Side-chain edits in a minibinder against phosphoglycerate kinase

The surface covered by this binder combined a patch of aromatic and aliphatic side chains with neighboring loops, a short stretch of strand and a scattering of charges. It belonged to a Comamonadaceae protein annotated as phosphoglycerate kinase, and the sequence used may be just one domain. The binder had 72 residues and three helices. All structures and binding changes were computed predictions, unconfirmed by measurement.

Target sequence: MKLGLVRHAQTTAVAGSCYGRSDVGVPPEATRAIAERIAPALAAQTELVSSPLQRCALLAQAIAALRPELPLRVDPRIAEMDFGAWEGCDWRSIARAELDAWTGAFADARPGGHGESTREFMGRVGEAFDEWRAAGRDALWITHAGVIRAVWLLRDGLRCVERADQWPSRPIAFGEWVVVEG

Starting binder: MSEEELERRIKKFNEDYDAYVERLYSEVKSDEERRKLSAALLIYFWNLDSSPNPLGAPFDFEAFEKFKKEFM

Computed backbone of the complex, before any changes:
Amino acid sequence: MKLGLVRHAQTTAVAGSCYGRSDVGVPPEATRAIAERIAPALAAQTELVSSPLQRCALLAQAIAALRPELPLRVDPRIAEMDFGAWEGCDWRSIARAELDAWTGAFADARPGGHGESTREFMGRVGEAFDEWRAAGRDALWITHAGVIRAVWLLRDGLRCVERADQWPSRPIAFGEWVVVEG
Amino acid sequence: MSEEELERRIKKFNEDYDAYVERLYSEVKSDEERRKLSAALLIYFWNLDSSPNPLGAPFDFEAFEKFKKEFM
């Protein structure tokens, strides 16, 4: 069985702004183009699972419109990391000491003071991942870059990472579709 | 662009990125430098979202090197 993961379209947020759990918008045309590329390639019986955030939900709805026979559900466990008080800020304006504190205690530090630690984030993604494995069916997650990276770690048997250098840094393009085998 | 050409471009991007990052880590002289490099990569590619990686574009070494010099 296969788990597909697609990153949402480029958003309407200002370039360089932090937006984990912030519910930023996406251009309809870019979202439609991604859906038109992906929908025909989906196997029969693929379950569509969307982050609740609009940048993912709108893409999921566009895919479902092209493949109405595929079931669609929303799963808040595959929403992006909550960056706390950093949400809405330009990343360059966040104090270096705050960034150092986060990356220096990567598993348990809370970004933006009240955001999600890496352990909490990977914990909820890991529950969704375990559920997918147990179901034994093909799925497509319409989700975010952080979730895709968490799934790569989970696939490799890591339920959390203690150091920032263990976090996968490989860029994931907007609209990029990757596949993980169960 | 054809799906075949897109796949080739994504593969080339990933190869170039991996080789570049491997070289950067091989040049690190201390645990502090390693942490700072890791933070730069994490911030640039996850958190800045303005990273210049439209689907199918080549890896932009110059943009990241400019960021890295300012960040580190």

Each mutant was made from, and compared with, the best design so far, called the reference. The starting binder was the first reference.

The first mutant combined Asp49 to His with Leu55 to Asn, and it ranked lower. Position 49, on the binder's second helix, only grazed target Phe174 with either side chain. In the following loop, Leu55 had rested against target Ala173 and Glu176, whereas Asn made no lasting contact. Losing that nonpolar packing was a plausible cost, although the edits were not separated.

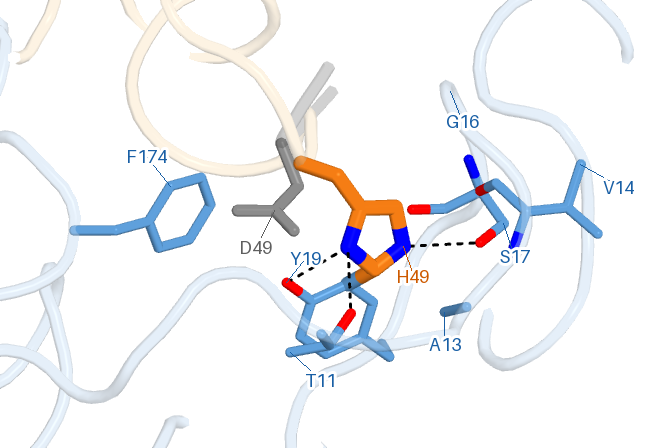
Asp49 to His near target Tyr19 and Phe174, with the old side chain in gray, the new one in orange and target residues in blue. These views use one predicted model apiece and draw its polar contacts as dashes; the text goes by what most predictions agree on, which may be fewer bonds.

Asp49 to Glu, on its own, left the ranking about the same. The longer acid gave up the faint contact with target Phe174, which suggested that this touch contributed little.

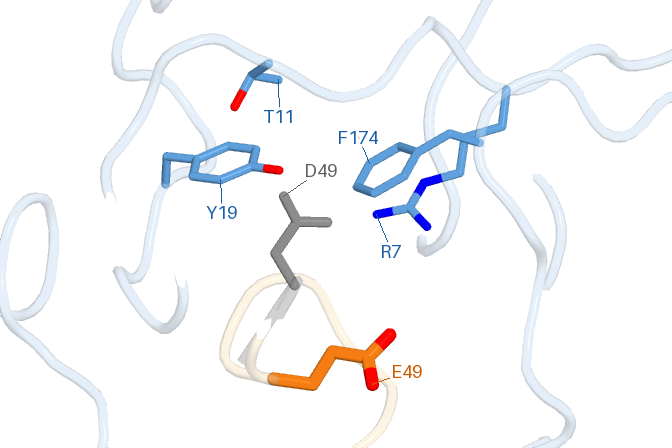
Asp49 to Glu, with target Arg7, Tyr19 and Phe174.

Pairing Arg34 to Glu with Leu48 to Met also had little predicted effect. On the second helix, Arg34 had formed a salt bridge with target Asp165, and Glu put a like charge there instead. Met48 still lay against target Trp91 but lacked the backbone hydrogen bond that Leu had made with target Gly16. Neither polar link appeared essential.

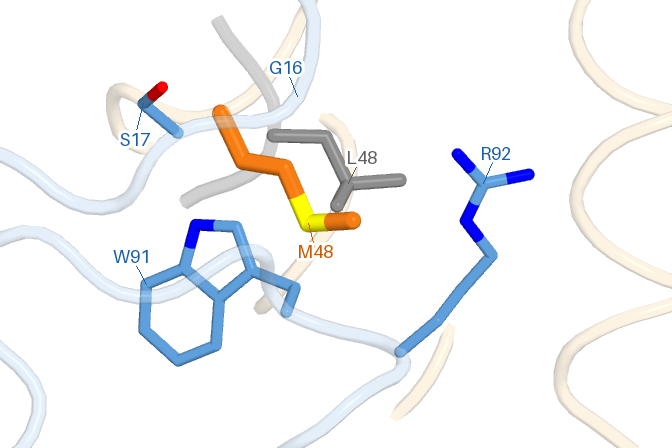
Leu48 to Met, with target Gly16 and Trp91.

With Leu55 to Ile and Phe71 to Thr, predicted affinity fell. Ile preserved the packing against target Ala173 and Glu176. On the third helix, Thr71 kept a backbone hydrogen bond to target Arg96 but lost the packing that the Phe ring had supplied there. The missing ring seemed the likelier cause, though Ile could have contributed.

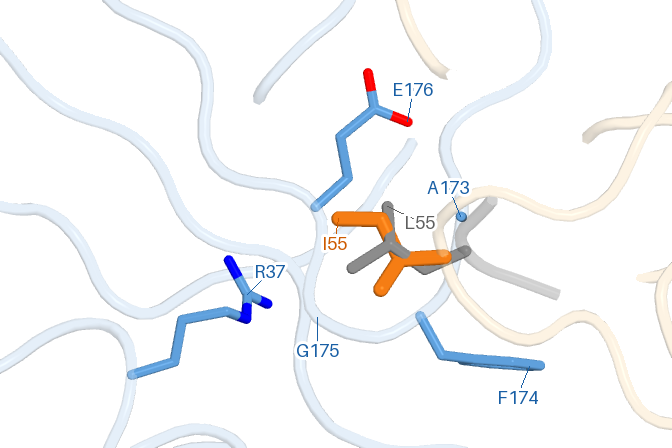
Leu55 to Ile, with target Ala173 and Glu176.

The Phe13 to Arg mutant ranked far higher. From the first helix, Phe had simply leaned on target Pro171. Arg kept that contact, hydrogen-bonded to the proline's backbone and formed a salt bridge with target Glu176. Arginine probably suited the spot because its long stem can pack while its charged tip reaches oxygen atoms. Binder Ile10 also met target Glu176, and binder Asn53 gained a hydrogen bond to the backbone of target Ile172. This mutant became the reference.

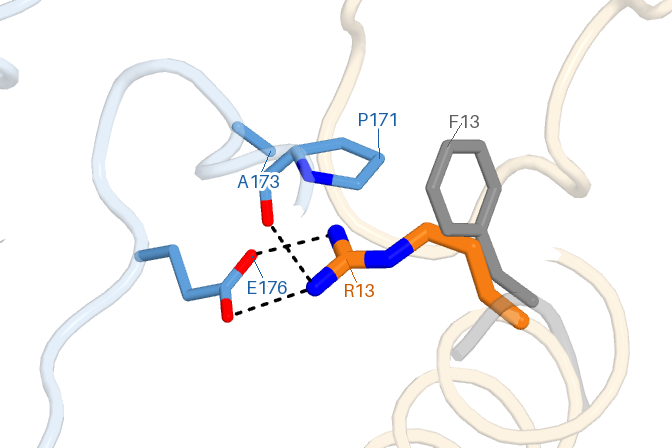
Phe13 to Arg, with target Pro171, Ala173 and Glu176.

Asn47 to Met ranked level with the new reference. On the second helix, Asn had only brushed target Ser17, Tyr19 and Phe83, while Met settled against target Trp91. Binder Arg35 meanwhile lost its salt bridge to target Asp100, so gains and losses may have canceled.

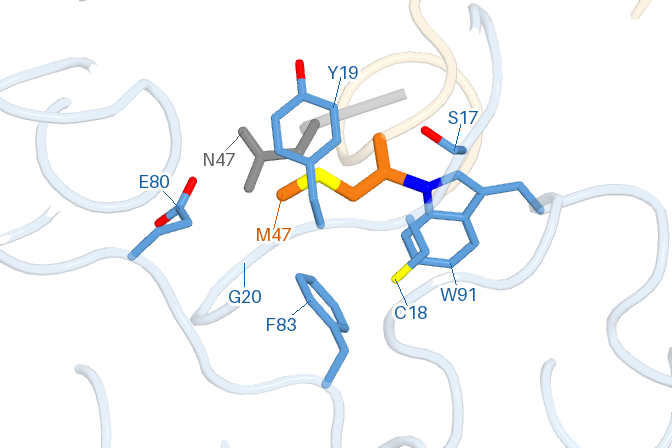
Asn47 to Met, with target Tyr19, Phe83 and Trp91.

Asp18 to Trp together with Phe71 to Tyr left predicted affinity essentially unchanged. At position 18, on the first helix, a salt bridge to target Arg170 gave way to packing against the same residue. Tyr71 stayed against target Leu99 and made a backbone hydrogen bond to target Arg96, but no longer packed with that arginine or target Trp91. Another aromatic ring seemed acceptable here, at least in this pairing.

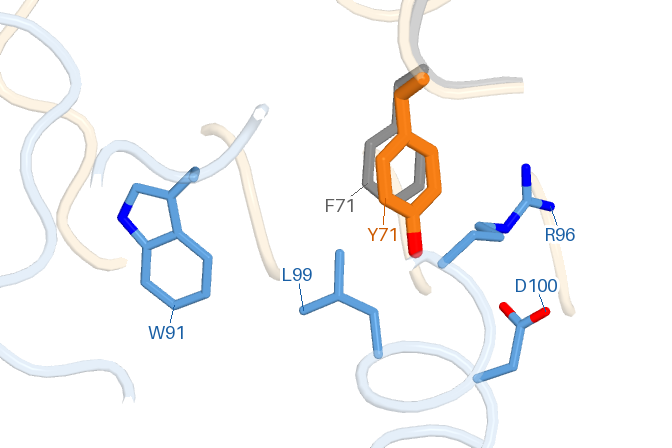
Phe71 to Tyr, with target Trp91, Arg96 and Leu99.

The predicted effect of Phe67 to Trp was neutral. This third-helix position switched from target Trp91 to target Arg92, and binder Glu70 and Phe71 also lost touch with that tryptophan. The larger ring apparently rearranged contacts for no net benefit.

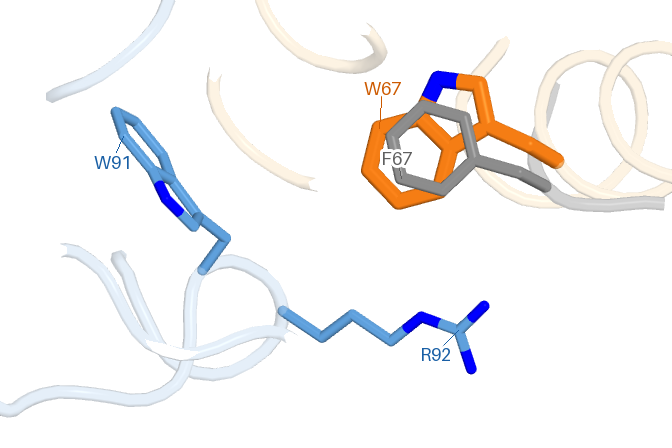
Phe67 to Trp, with target Trp91 and Arg92.

Asp18 to Asn made no real difference to the ranking. Removing the charge ended the salt bridge with target Arg170 and left the position without a stable partner. Salt bridges at a protein surface compete with water, which may explain why this one was dispensable.

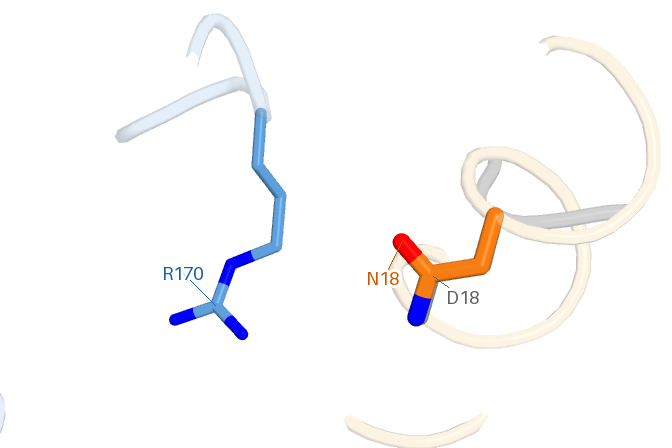
Asp18 to Asn, with target Arg170.

Glu70 to Gln likewise ranked alongside the reference. From the third helix, Glu had touched target Trp91 and paired with the charge of target Arg92, while Gln only skimmed them. This salt bridge also looked optional, and the reference still differed from the start only by Arg13.

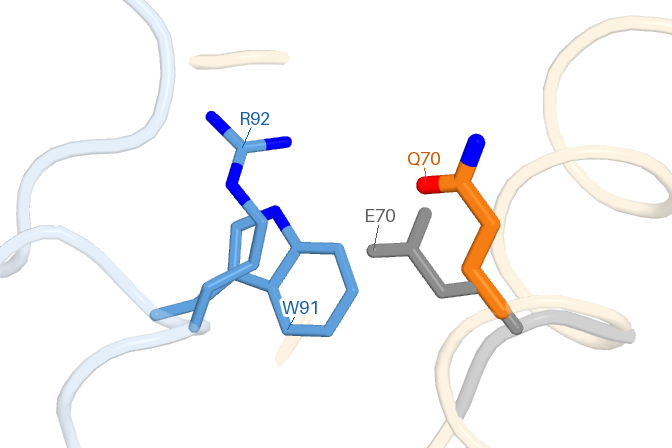
Glu70 to Gln, with target Trp91 and Arg92.

The mutant with Ser38 to Gly and Trp46 to Leu was expected to be a stronger binder. Both edits shrank side chains on the second helix. Gly38 largely withdrew from target Ala164 and Asp165. Trp46 had hydrogen-bonded to target Glu80 and touched a broad patch including target Met81, Phe83, Trp102 and Trp167. Leu kept to target Phe83 and Trp102, adding packing and a backbone hydrogen bond with target Trp91. Elsewhere, binder Asp31 gained a salt bridge to target Arg163. Leucine may have fitted more easily among the aromatic rings, but neither edit was tested alone. Both were carried forward in the new reference.

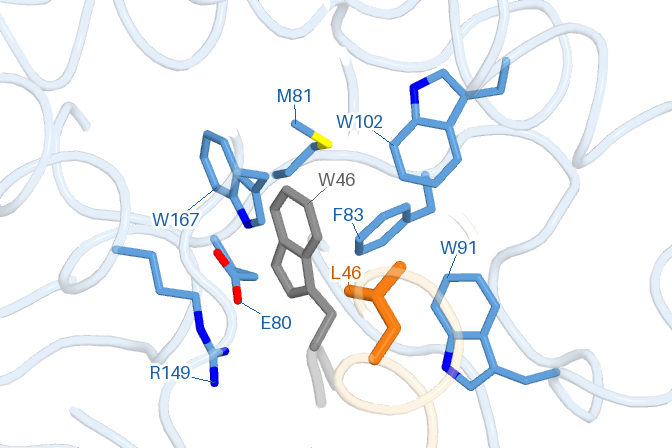
Trp46 to Leu, with target Glu80, Phe83, Trp91 and Trp102.

Leu46 to Phe, combined with Asn53 to Trp, ranked worse. Phe46 had the same partners as Leu. In the binder's loop, Asn53 had hydrogen-bonded to the backbone of target Ile172 and Phe174 and lain against target Ala173 and Phe174. Trp exchanged all of this for contact with target Pro171. The lost backbone pairing offered the clearer explanation, although extra bulk at position 46 could also have mattered.

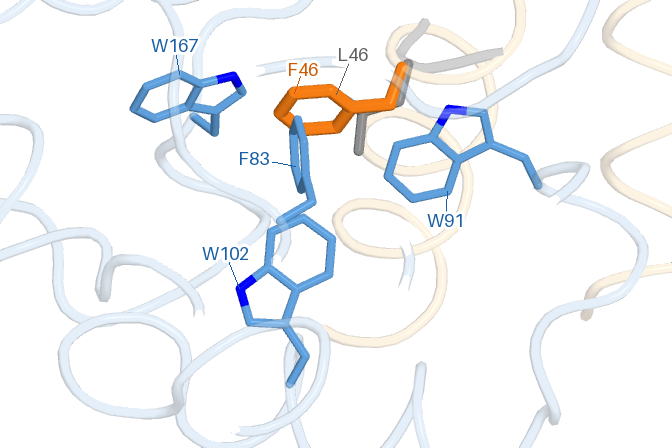
Leu46 to Phe, with target Phe83, Trp91 and Trp102.

For Asn14 to Phe, the predicted effect was negative. The ring retained Asn's contact with target Arg170 and also reached target Glu176. However, binder Ile10 lost its packing on that glutamate, and binder Arg13 lost its hydrogen bond to the backbone of target Pro171. The larger side chain may have disturbed its neighbors on the first helix.

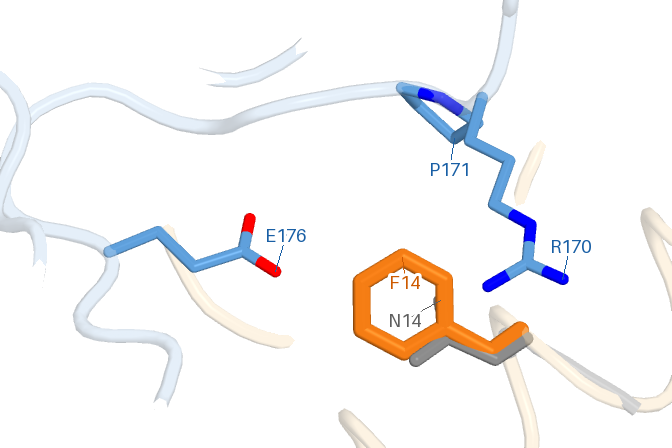
Asn14 to Phe, with target Arg170, Pro171 and Glu176.

Arg13 to Tyr lowered predicted affinity. Like the original Phe, Tyr rested on target Pro171 without the backbone hydrogen bond or the salt bridge to target Glu176. Binder Asn53 also lost its bond to target Ile172. Both aromatic residues thus ranked below Arg, suggesting that this site rewarded polar interactions on top of packing.

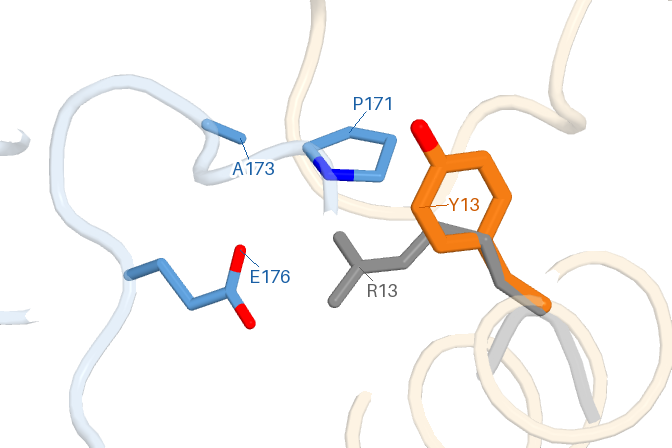
Arg13 to Tyr, with target Pro171, Ala173 and Glu176.

Arg34 to Gln with Phe71 to Asp was expected to give a weaker binder. Gln34 stayed against target Asp165, with a hydrogen bond replacing the salt bridge. Asp71, like Thr earlier, kept the backbone hydrogen bond to target Arg96 but lost the packing. Since an earlier mutant had tolerated even Glu at position 34, ring loss at 71 was again the likelier cause, though not an isolated one.

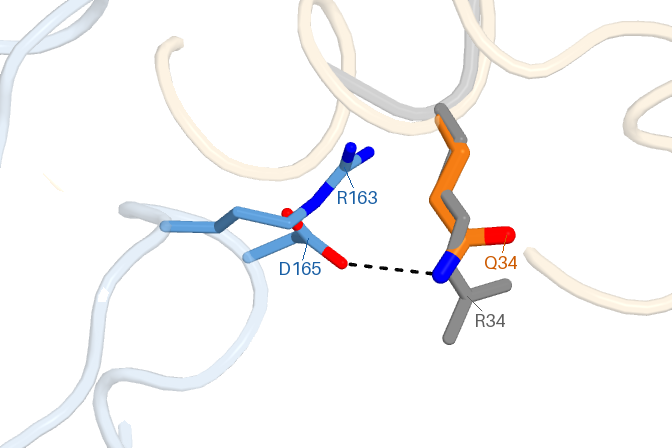
Arg34 to Gln, with target Arg163 and Asp165.

After Tyr17 to Phe and Asp18 to Glu, the ranking held steady. Without its hydroxyl, the ring at position 17 lost a hydrogen bond to target Ser169 but still lay along target Ser169, Arg170 and Pro171. Glu18 preserved the salt bridge to that arginine. The hydroxyl appeared unnecessary, and the reference was retained.

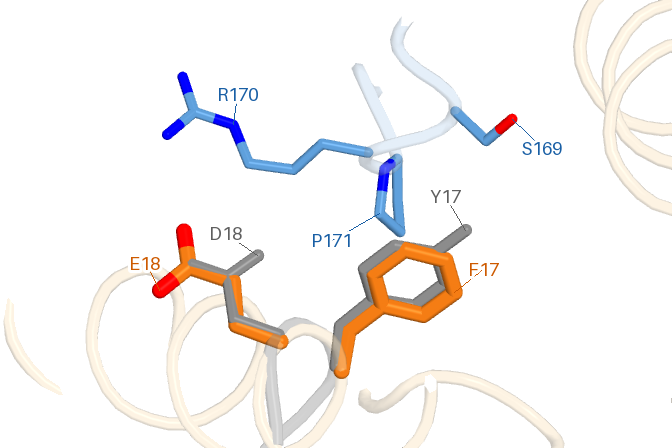
Tyr17 to Phe and Asp18 to Glu, with target Ser169, Arg170 and Pro171.

The best design overall carried Phe13 to Arg, Ser38 to Gly and Trp46 to Leu. It ranked far higher than the start, and its interface was predicted with confidence.

Final binder: MSEEELERRIKKRNEDYDAYVERLYSEVKSDEERRKLGAALLIYFLNLDSSPNPLGAPFDFEAFEKFKKEFM

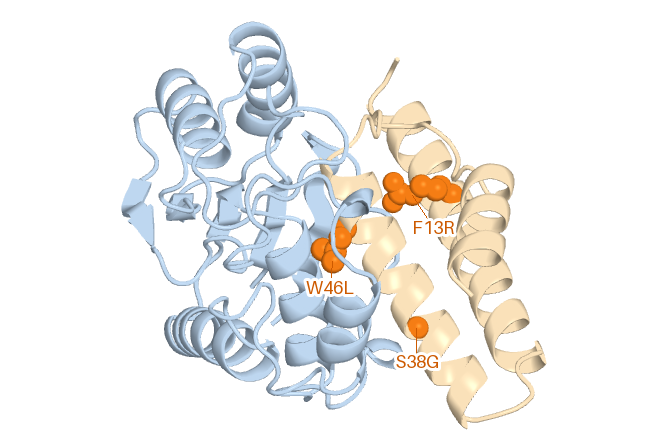
The whole final complex, with the target in pale blue, the binder in pale orange and side chains that differ from the start as orange spheres.

Against this target, the predictions most clearly favored Arg at binder position 13, where it could lie on target Pro171, bond to its backbone and pair with target Glu176. Nearby on the binder, they preferred the compact Asn to Phe at 14 and accepted either Tyr or Phe at 17. On the second helix, Leu42, Ile43 and Leu46 covered the nonpolar patch around target Trp102, with Leu46 and Gly38 favored as a pair. Evidence from paired edits, which was less direct, supported keeping binder Asn53 for backbone hydrogen bonds, Leu55 against target Ala173 and Glu176, and an aromatic ring at binder position 71 near target Arg96 and Leu99.

The predictions argued against aromatic residues at binder positions 13 and 14 and, more tentatively, against bulk at 53 or small polar side chains at 55 and 71. Salt bridges from binder positions 18, 34 and 70 could be lost with little predicted change. Charge seemed most useful where the same side chain also packed against the target and bonded to its backbone.